Side-chain changes in a minibinder directed at an Enterobacter universal stress protein

The target was a universal stress protein from Enterobacter sp. SLBN-59, or possibly one domain of it, with the sequence: MTKKILIPVDINNELLVKKLIKFVAYEEMNEDVEFHFVTVVPYFSQYDELSGSWSKQSKRYKHNKAEKKLREIVEIFSLPEDKCNYHIKEGKPKDEILACIKSLNVDLAMIPSSFPDISTYFFGSTALAVVRHAKCTVFVVR

The starting design was a 77-residue minibinder: MKVKIGGISEKALKRLIKRFPSLFPFLSEEEIEELLKEAEKYDDIKEPEPVVIMVDSKGNLMAVSKSEAEELIEKEQ

Predicted structure:
């Protein structure tokens, strides 16, 4: 039975996921796993309304740029391509991470956390919200 | 590396170790058995619930209930 592991990635603070390298390697080497990397980008809808005709192109460009950056960051894990799935979400990190856990039937969420919190993405409120509300096992690494 | 438990039943801990053995490769059978015995203190818990695994900056591993994890995260902010 393949385990589904969700790894949220702050593409603006790429060093945080380095804390997960050994744990990701252990899971990949010893288990049948499926990794799901998710990054959450902010809403642009208010600016899109002002610019009008460029909104779909701007959103797609932003999505593609985020996906490219996410794929670059994930290369540090040296994982087989067929075990990696990439997800770009728009919204608040805590809300979109929880939605992914539910929609993908995630077995384990791995949360890299900085303390003192220097990342707005993994500010303590995001880790706390995931711990508080997730329906799966949560792995918090500091 | 030390392993602590808090607020999780023996049943929950067994499922955790069976589901994620790669997170516990340093534990001997004797250490696992001792942790399971300690978890029996919490066997009153009727509902299976997600367990939180935390690794601190010193590399210590904790397998705890959500309530205990929330307290630990809030305490260190």
């Amino acid at each position: 039975m393949t385990k589904k592991i969700l790894i949220p990635v702050d593409i603006n603070n790429e060093l945080l996921v380095k804390k997960l390298i050994k744990f990701v390697a252990y899971e990949e080497m010893n288990e049948d796993v499926e990794f799901h990397f998710v990054t959450v980008v902010p809403y642009f809808s208010q600016y899109d309304e002002l610019s009008g005709s460029w909104s779909k192109q701007s959103k797609r460009y932003k999505h593609n740029k985020a996906e490219k950056k996410l794929r670059e960051i994930v290369e540090i894990f040296s994982l087989p391509e067929d075990k990696c799935n990439y997800h770009i979400k728009e919204g608040k990190p805590k809300d979109e991470i929880l939605a992914c856990i539910k929609s993908l039937n995630v077995d384990l969420a791995m949360i890299p956390s900085s303390f003192p919190d220097i990342s707005t993405y993994f500010f303590g409120s995001t880790a706390l919200a995931v711990v508080r509300h997730a329906k799966c096992t949560v792995f918090v690494v500091r | 590396m030390k392993v602590k438990i808090g607020g999780i039943s023996e049943k929950a801990l067994k499922r955790l170790i069976k589901r994620f053995p790669s997170l516990f490769p340093f534990l001997s059978e004797e250490e696992i058995e001792e942790l399971l015995k300690e978890a029996e203190k919490y066997d009153d818990i009727k509902e299976p619930e997600p367990v939180v695994i935390m690794v601190d900056s010193k590399g210590n591993l904790m397998a705890v209930s959500k309530s205990e994890a929330e307290e630990l995260i809030e305490k260190e902010q």

The site centred on the target strand running from T137 to V141, which paired with the binder's second strand through backbone hydrogen bonds. On one side, the binder's first helix and the following loop lay against target K3, F23, Y26, E27, D107 and L108. On the other, its third helix met target L128, V131 and R132. All structures were predicted, and all binding outcomes were computed from them rather than measured. Each variant was built on, and compared with, the best design so far, called the template.

The first variant, L23D/A69V/E74M, was predicted to bind more weakly than the starting design. Binder L23 had rested on target F23 and F139, while in the third helix A69 had grazed target V131 and E74 had formed a salt bridge with target R132. No reliable pose emerged for the variant. A carboxylate against aromatic rings and a lost salt bridge were both plausible costs, but their effects could not be separated.

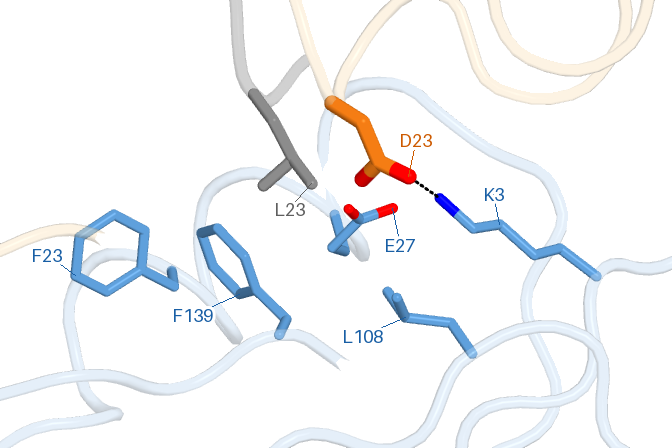
L23D near target F23, L108 and F139, with the old side chain in gray, the new one in orange and target residues in blue. The close-ups each come from a single predicted structure, whose polar contacts are dashed; only those that persist from model to model count as bonds in the text.

L16A/L23K was also predicted to impair binding, and again could not be docked with confidence. Binder L16, in the first helix, had made only marginal contact with target T137. Both failed variants put a charge at binder position 23, suggesting that this hydrophobic patch disfavoured either sign, although neither tested that change alone.

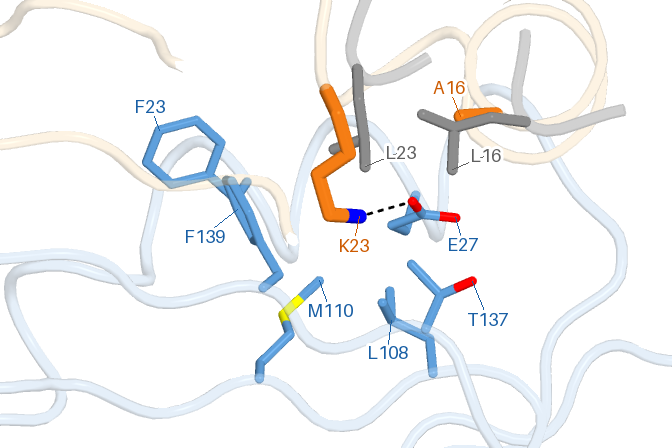
L16A/L23K near target F23, L108, T137 and F139.

E76Q, near the end of the third helix, was predicted to bind far more tightly and became the template. The glutamate had formed a salt bridge with target R142. In a shifted pose, the glutamine lay against target T120 and Y121, hydrogen bonding to T120 and to the backbone of S119 and Y121. Binder L23 gained contact with target L108, while E70 and I73 left target L128 and V131, respectively. The gain may have owed as much to this repositioning as to the amide itself.

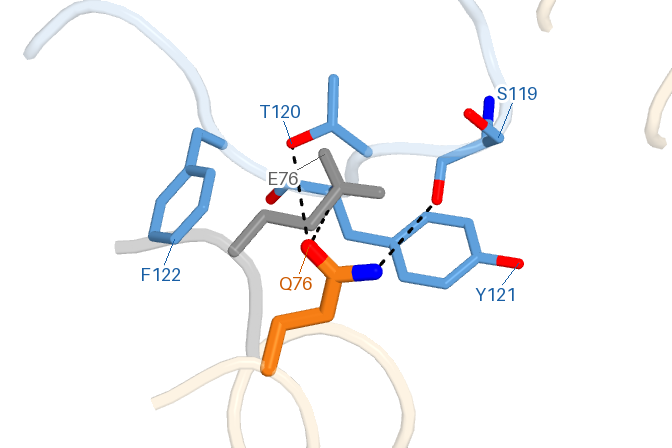
E76Q near target S119, T120 and Y121, with the old binder laid onto the new pose.

Predicted binding weakened with K4T/D56W. Binder K4, in the first strand, had only brushed target Y121, and threonine made no stable contact. In the second strand, D56 had touched target I118 and sat near the like charge of D117, whereas tryptophan lay against target R142. Removing the apparent repulsion brought no net benefit, perhaps because the I118 contact went with it, though K4T may have contributed.

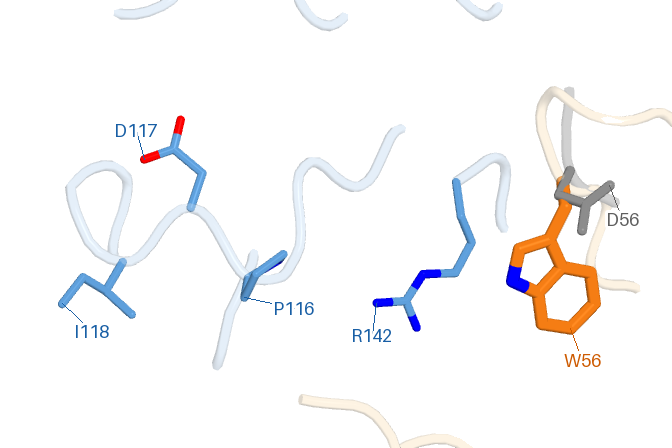
D56W near target D117, I118 and R142.

Q76M left predicted binding about the same, and glutamine was retained. Methionine stayed against target Y121 but gave up the hydrogen bonds and the contact with T120. Those polar interactions therefore seemed dispensable, or were offset by a nonpolar chain resting on the tyrosine.

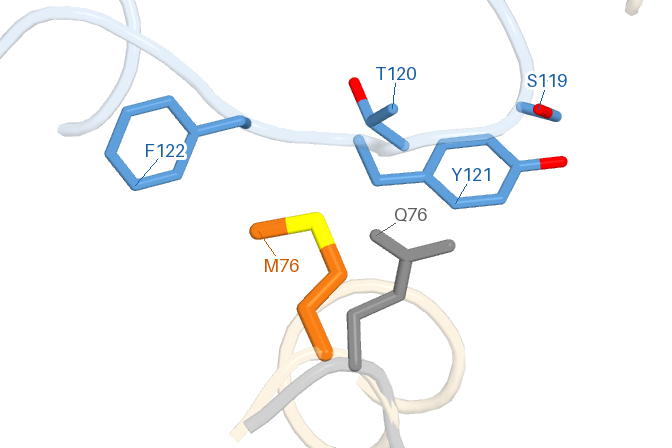
Q76M near target S119, T120 and Y121.

A69F was predicted to improve binding and was carried forward. From the third helix, alanine had scarcely reached target V131, whereas phenylalanine packed against target F123, L128 and V131 together. Binder I73 lost its contacts with F123 and L128, so the ring appears to have taken over this hydrophobic surface and covered it more effectively.

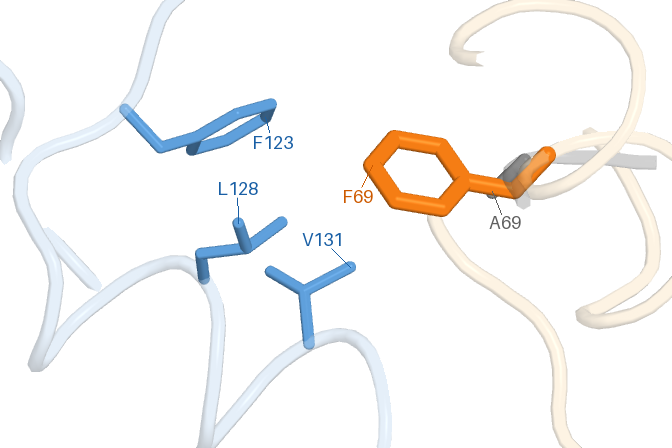
A69F near target F123, L128 and V131.

Reversing a charge in the first helix with R19D made little difference to predicted binding, and the template stood. Arginine had formed a salt bridge with target D107 and a backbone hydrogen bond to target K3. Aspartate kept only a packing contact with K3, while binder F20 picked up target I5. The salt bridge was apparently not essential.

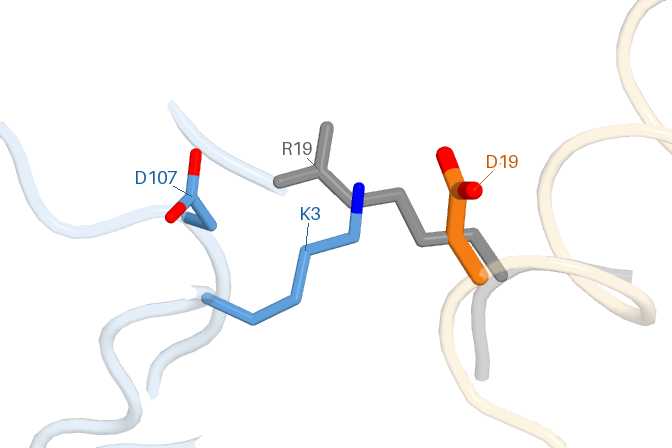
R19D near target K3 and D107.

The K66Y variant was predicted to bind more weakly. In the third helix, lysine had hydrogen bonded to the backbone of target A134, just beyond the end of a target helix. Tyrosine bonded to the backbone of target R132 and lay against that residue instead. A rigid ring may have suited this spot less well than a slender, flexible donor, although the contacts alone did not settle the matter.

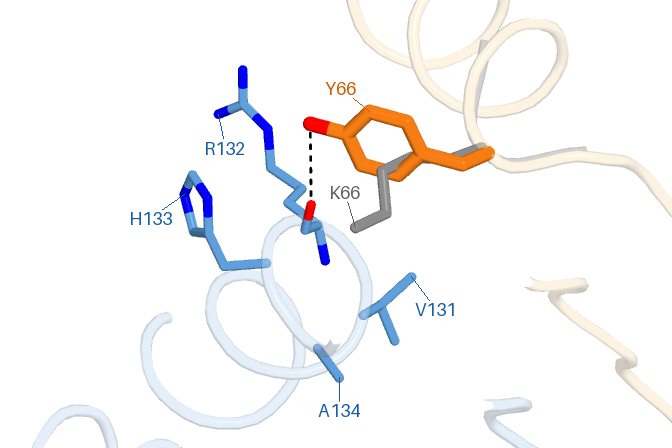
K66Y near target V131, R132, H133 and A134.

F69R was predicted to impair binding severely. Arginine still touched target V131 and hydrogen bonded to its backbone, but the phenylalanine's contacts with target F123 and L128 disappeared, and binder E70 no longer packed against target R132. Together with the gain from A69F, this implied that the position needed hydrophobic bulk, which a long charged side chain could not replace.

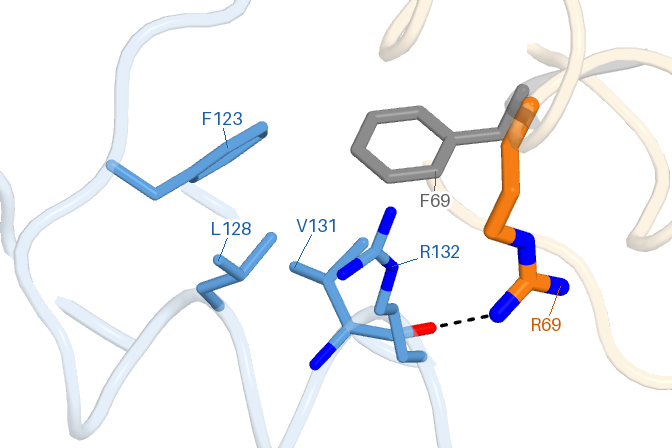
F69R near target F123, L128, V131 and R132.

Restoring the original glutamate with Q76E had no appreciable effect on predicted binding, so Q76 stayed. Glutamate rested on target Y121 without the glutamine's backbone hydrogen bond or its contact with T120. The large earlier gain was thus not undone in a template that now carried F69. Contact with Y121, shared by glutamine, methionine and glutamate in this pose, may have mattered more than the end group.

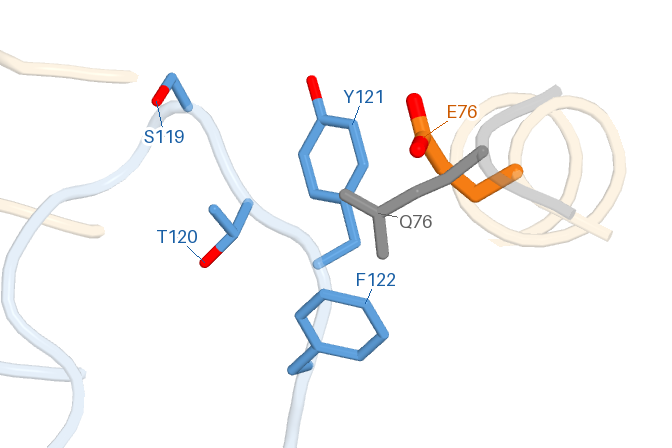
Q76E near target S119, T120 and Y121.

With F26Y, in the loop after the first helix, predicted binding was essentially unchanged and the mutation was not kept. Phenylalanine had packed against target K22, and tyrosine hydrogen bonded to it instead. The two ways of engaging the lysine seemed to be of similar value.

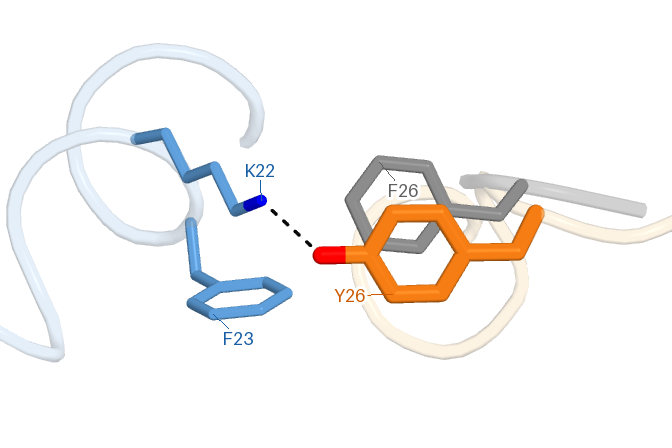
Binder F26Y near target K22 and F23.

V51I/M54L, both in the second strand, was predicted to bind about as tightly as the template and was set aside. Binder position 51 kept its backbone hydrogen bond with target V138, an interaction that does not directly involve the side chain. Leucine at 54 retained the methionine's contacts with target I118 and F123 but lost those with V140 and R142, suggesting that the shorter hydrophobic residue covered enough of the surface.

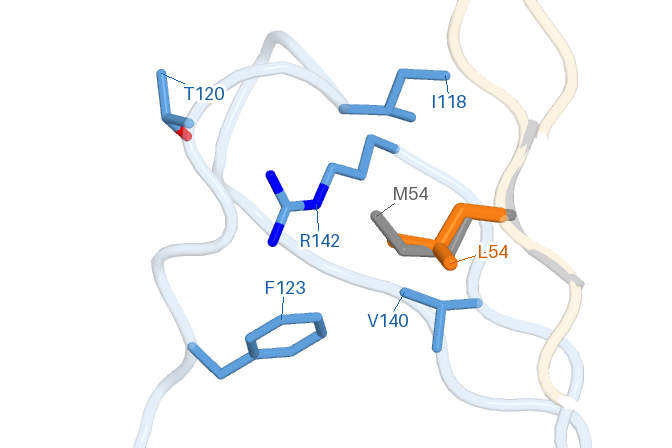
M54L near target I118, F123, V140 and R142.

Tighter binding was predicted for P25I/A63V, which became the template. In the binder loop, proline had touched only target F23, while isoleucine extended to target K22 and Y26 as well. Binder F26 also gained contact with target F23. Position 63, in the third strand, had no lasting target contact before or after. Broader hydrophobic packing by the loop was the likelier explanation, but an indirect effect of V63 could not be excluded.

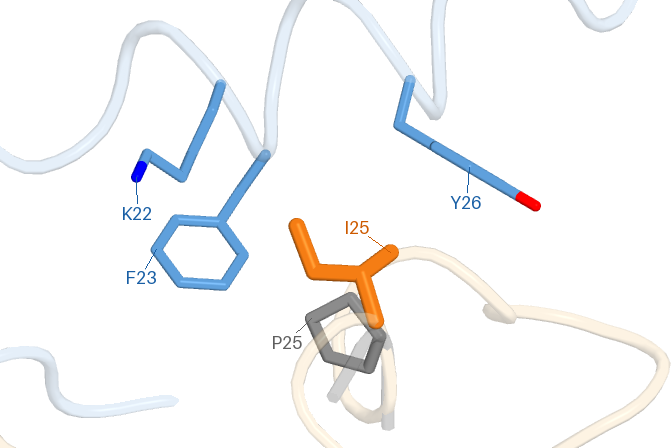
P25I near target K22, F23 and Y26.

V51P/K66Q/I73V was predicted to improve binding further, and all three mutations were adopted. Proline preserved the packing on target T137 and the backbone hydrogen bond with V138, presumably through its carbonyl, since it has no amide hydrogen. Binder K66 had bonded to the backbone of target V131 and A134, and glutamine added that of R132. Position 73 remained at the margin of the interface. A neutral amide may have suited the end of this target helix, and proline may have stiffened the start of the binder strand, but no mutation was tested separately.

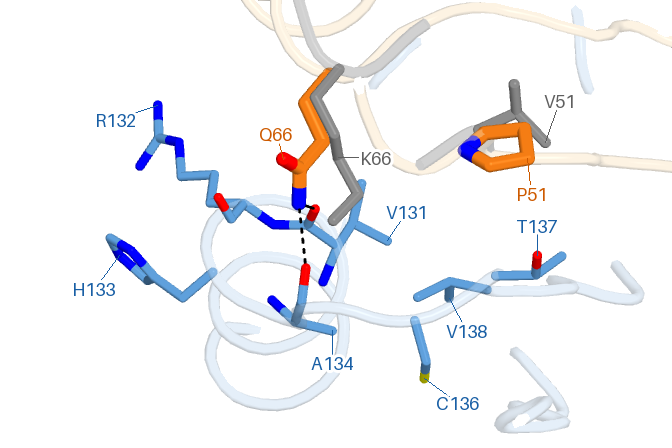
V51P and K66Q near target V131, R132, A134, T137 and V138.

The loop variant F20K/I25L was predicted to bind far more weakly. Binder F20 had been lodged among target K3, D107 and L108, whereas lysine contacted L108 and T137. Binder R19 also lost its salt bridge with D107, and S22 its contact with target F23. Leucine at 25 lay on target Y26 just as isoleucine had. Loss of the aromatic ring was therefore the more probable cause, particularly as R19D had shed the same salt bridge harmlessly, though I25L could not be cleared.

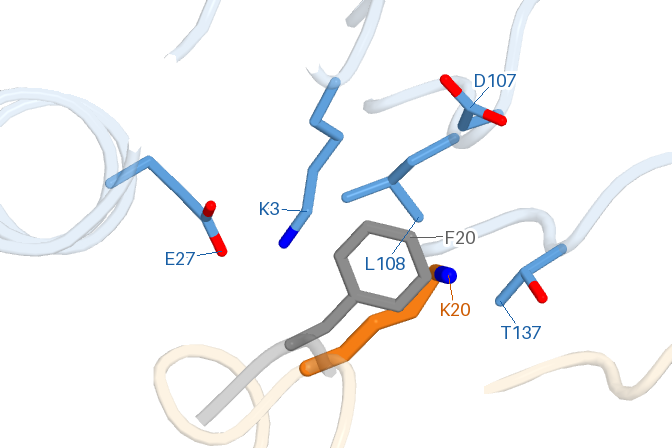
F20K near target K3, D107, L108 and T137.

V55L, in the second strand, neither improved nor impaired predicted binding, and valine remained. Leucine kept the backbone hydrogen bonds with target V140 and R142 and the packing on F139. It also reached target F23, while binder N60 lost contact with target I118. The extra carbon was accommodated without evident benefit.

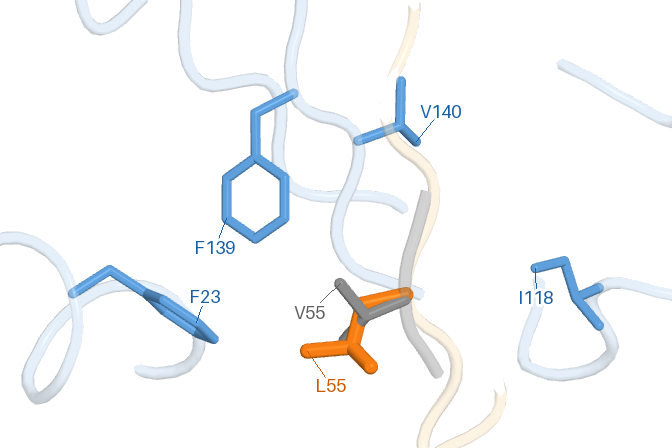
V55L near target F23, F139 and V140.

I53M, in the middle of that strand, was predicted to impair binding. Both residues packed on target F139 and formed backbone hydrogen bonds with V138 and V140, so the contacts did not account for the difference. One possibility is that the β-branched isoleucine supported the strand conformation better than flexible methionine.

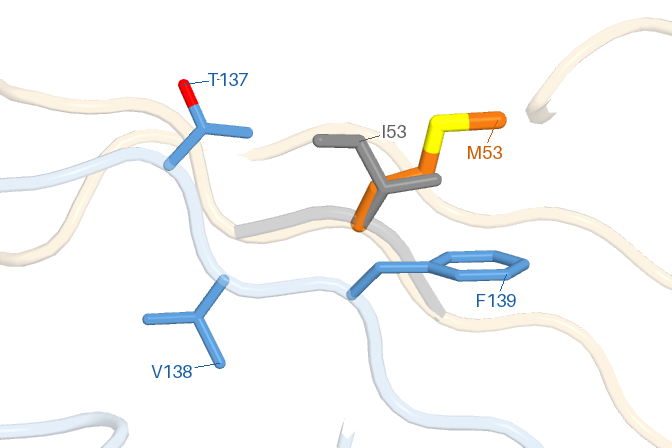
I53M near target T137, V138 and F139.

The best design overall carried P25I/V51P/A63V/K66Q/F69 in place of A69, written in full with its remaining changes as P25I/V51P/A63V/K66Q/A69F/I73V/E76Q. It had a confidently modelled interface and was predicted to bind far more tightly than the starting design. Its sequence was: MKVKIGGISEKALKRLIKRFPSLFIFLSEEEIEELLKEAEKYDDIKEPEPPVIMVDSKGNLMVVSQSEFEELVEKQQ

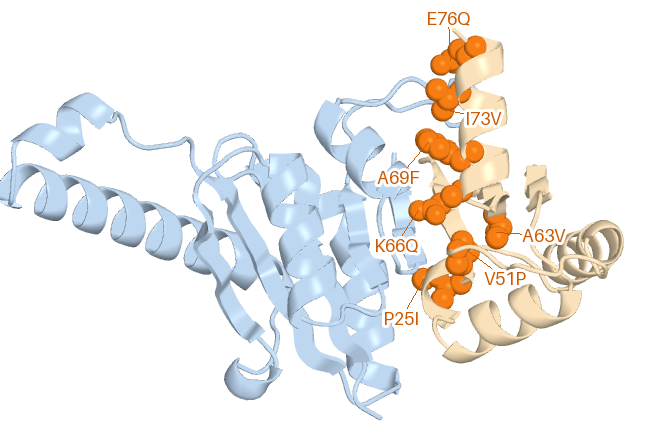
The final complex, with the target in pale blue, the binder in pale orange and the side chains that differ from the start as orange spheres.

Taken together, the predictions favoured a binder that paired its strand with target V138, V140 and R142 and placed hydrophobic side chains on both flanks. In the strand, isoleucine at binder position 53 was preferred to methionine against target F139, while positions 51, 54 and 55 tolerated conservative changes. On one flank, the clearest preference was for phenylalanine at 69, covering target F123, L128 and V131. On the other, variants with several mutations pointed less directly to an aromatic residue at 20 beside target K3 and L108, leucine at 23 on target L108 and F139, and isoleucine at 25 near target Y26.

Among the polar positions, the predictions favoured a flexible hydrogen-bond donor at binder position 66, such as glutamine or lysine, directed at the target backbone from V131 to A134. Position 76 accepted glutamine, methionine or glutamate once it lay against target Y121, and neither the salt bridge from 19 nor a hydrogen bond from 26 made an evident difference. The changes to avoid were arginine at 69, tyrosine at 66, methionine at 53 and, less certainly, tryptophan at 56 or a charge at 20 or 23.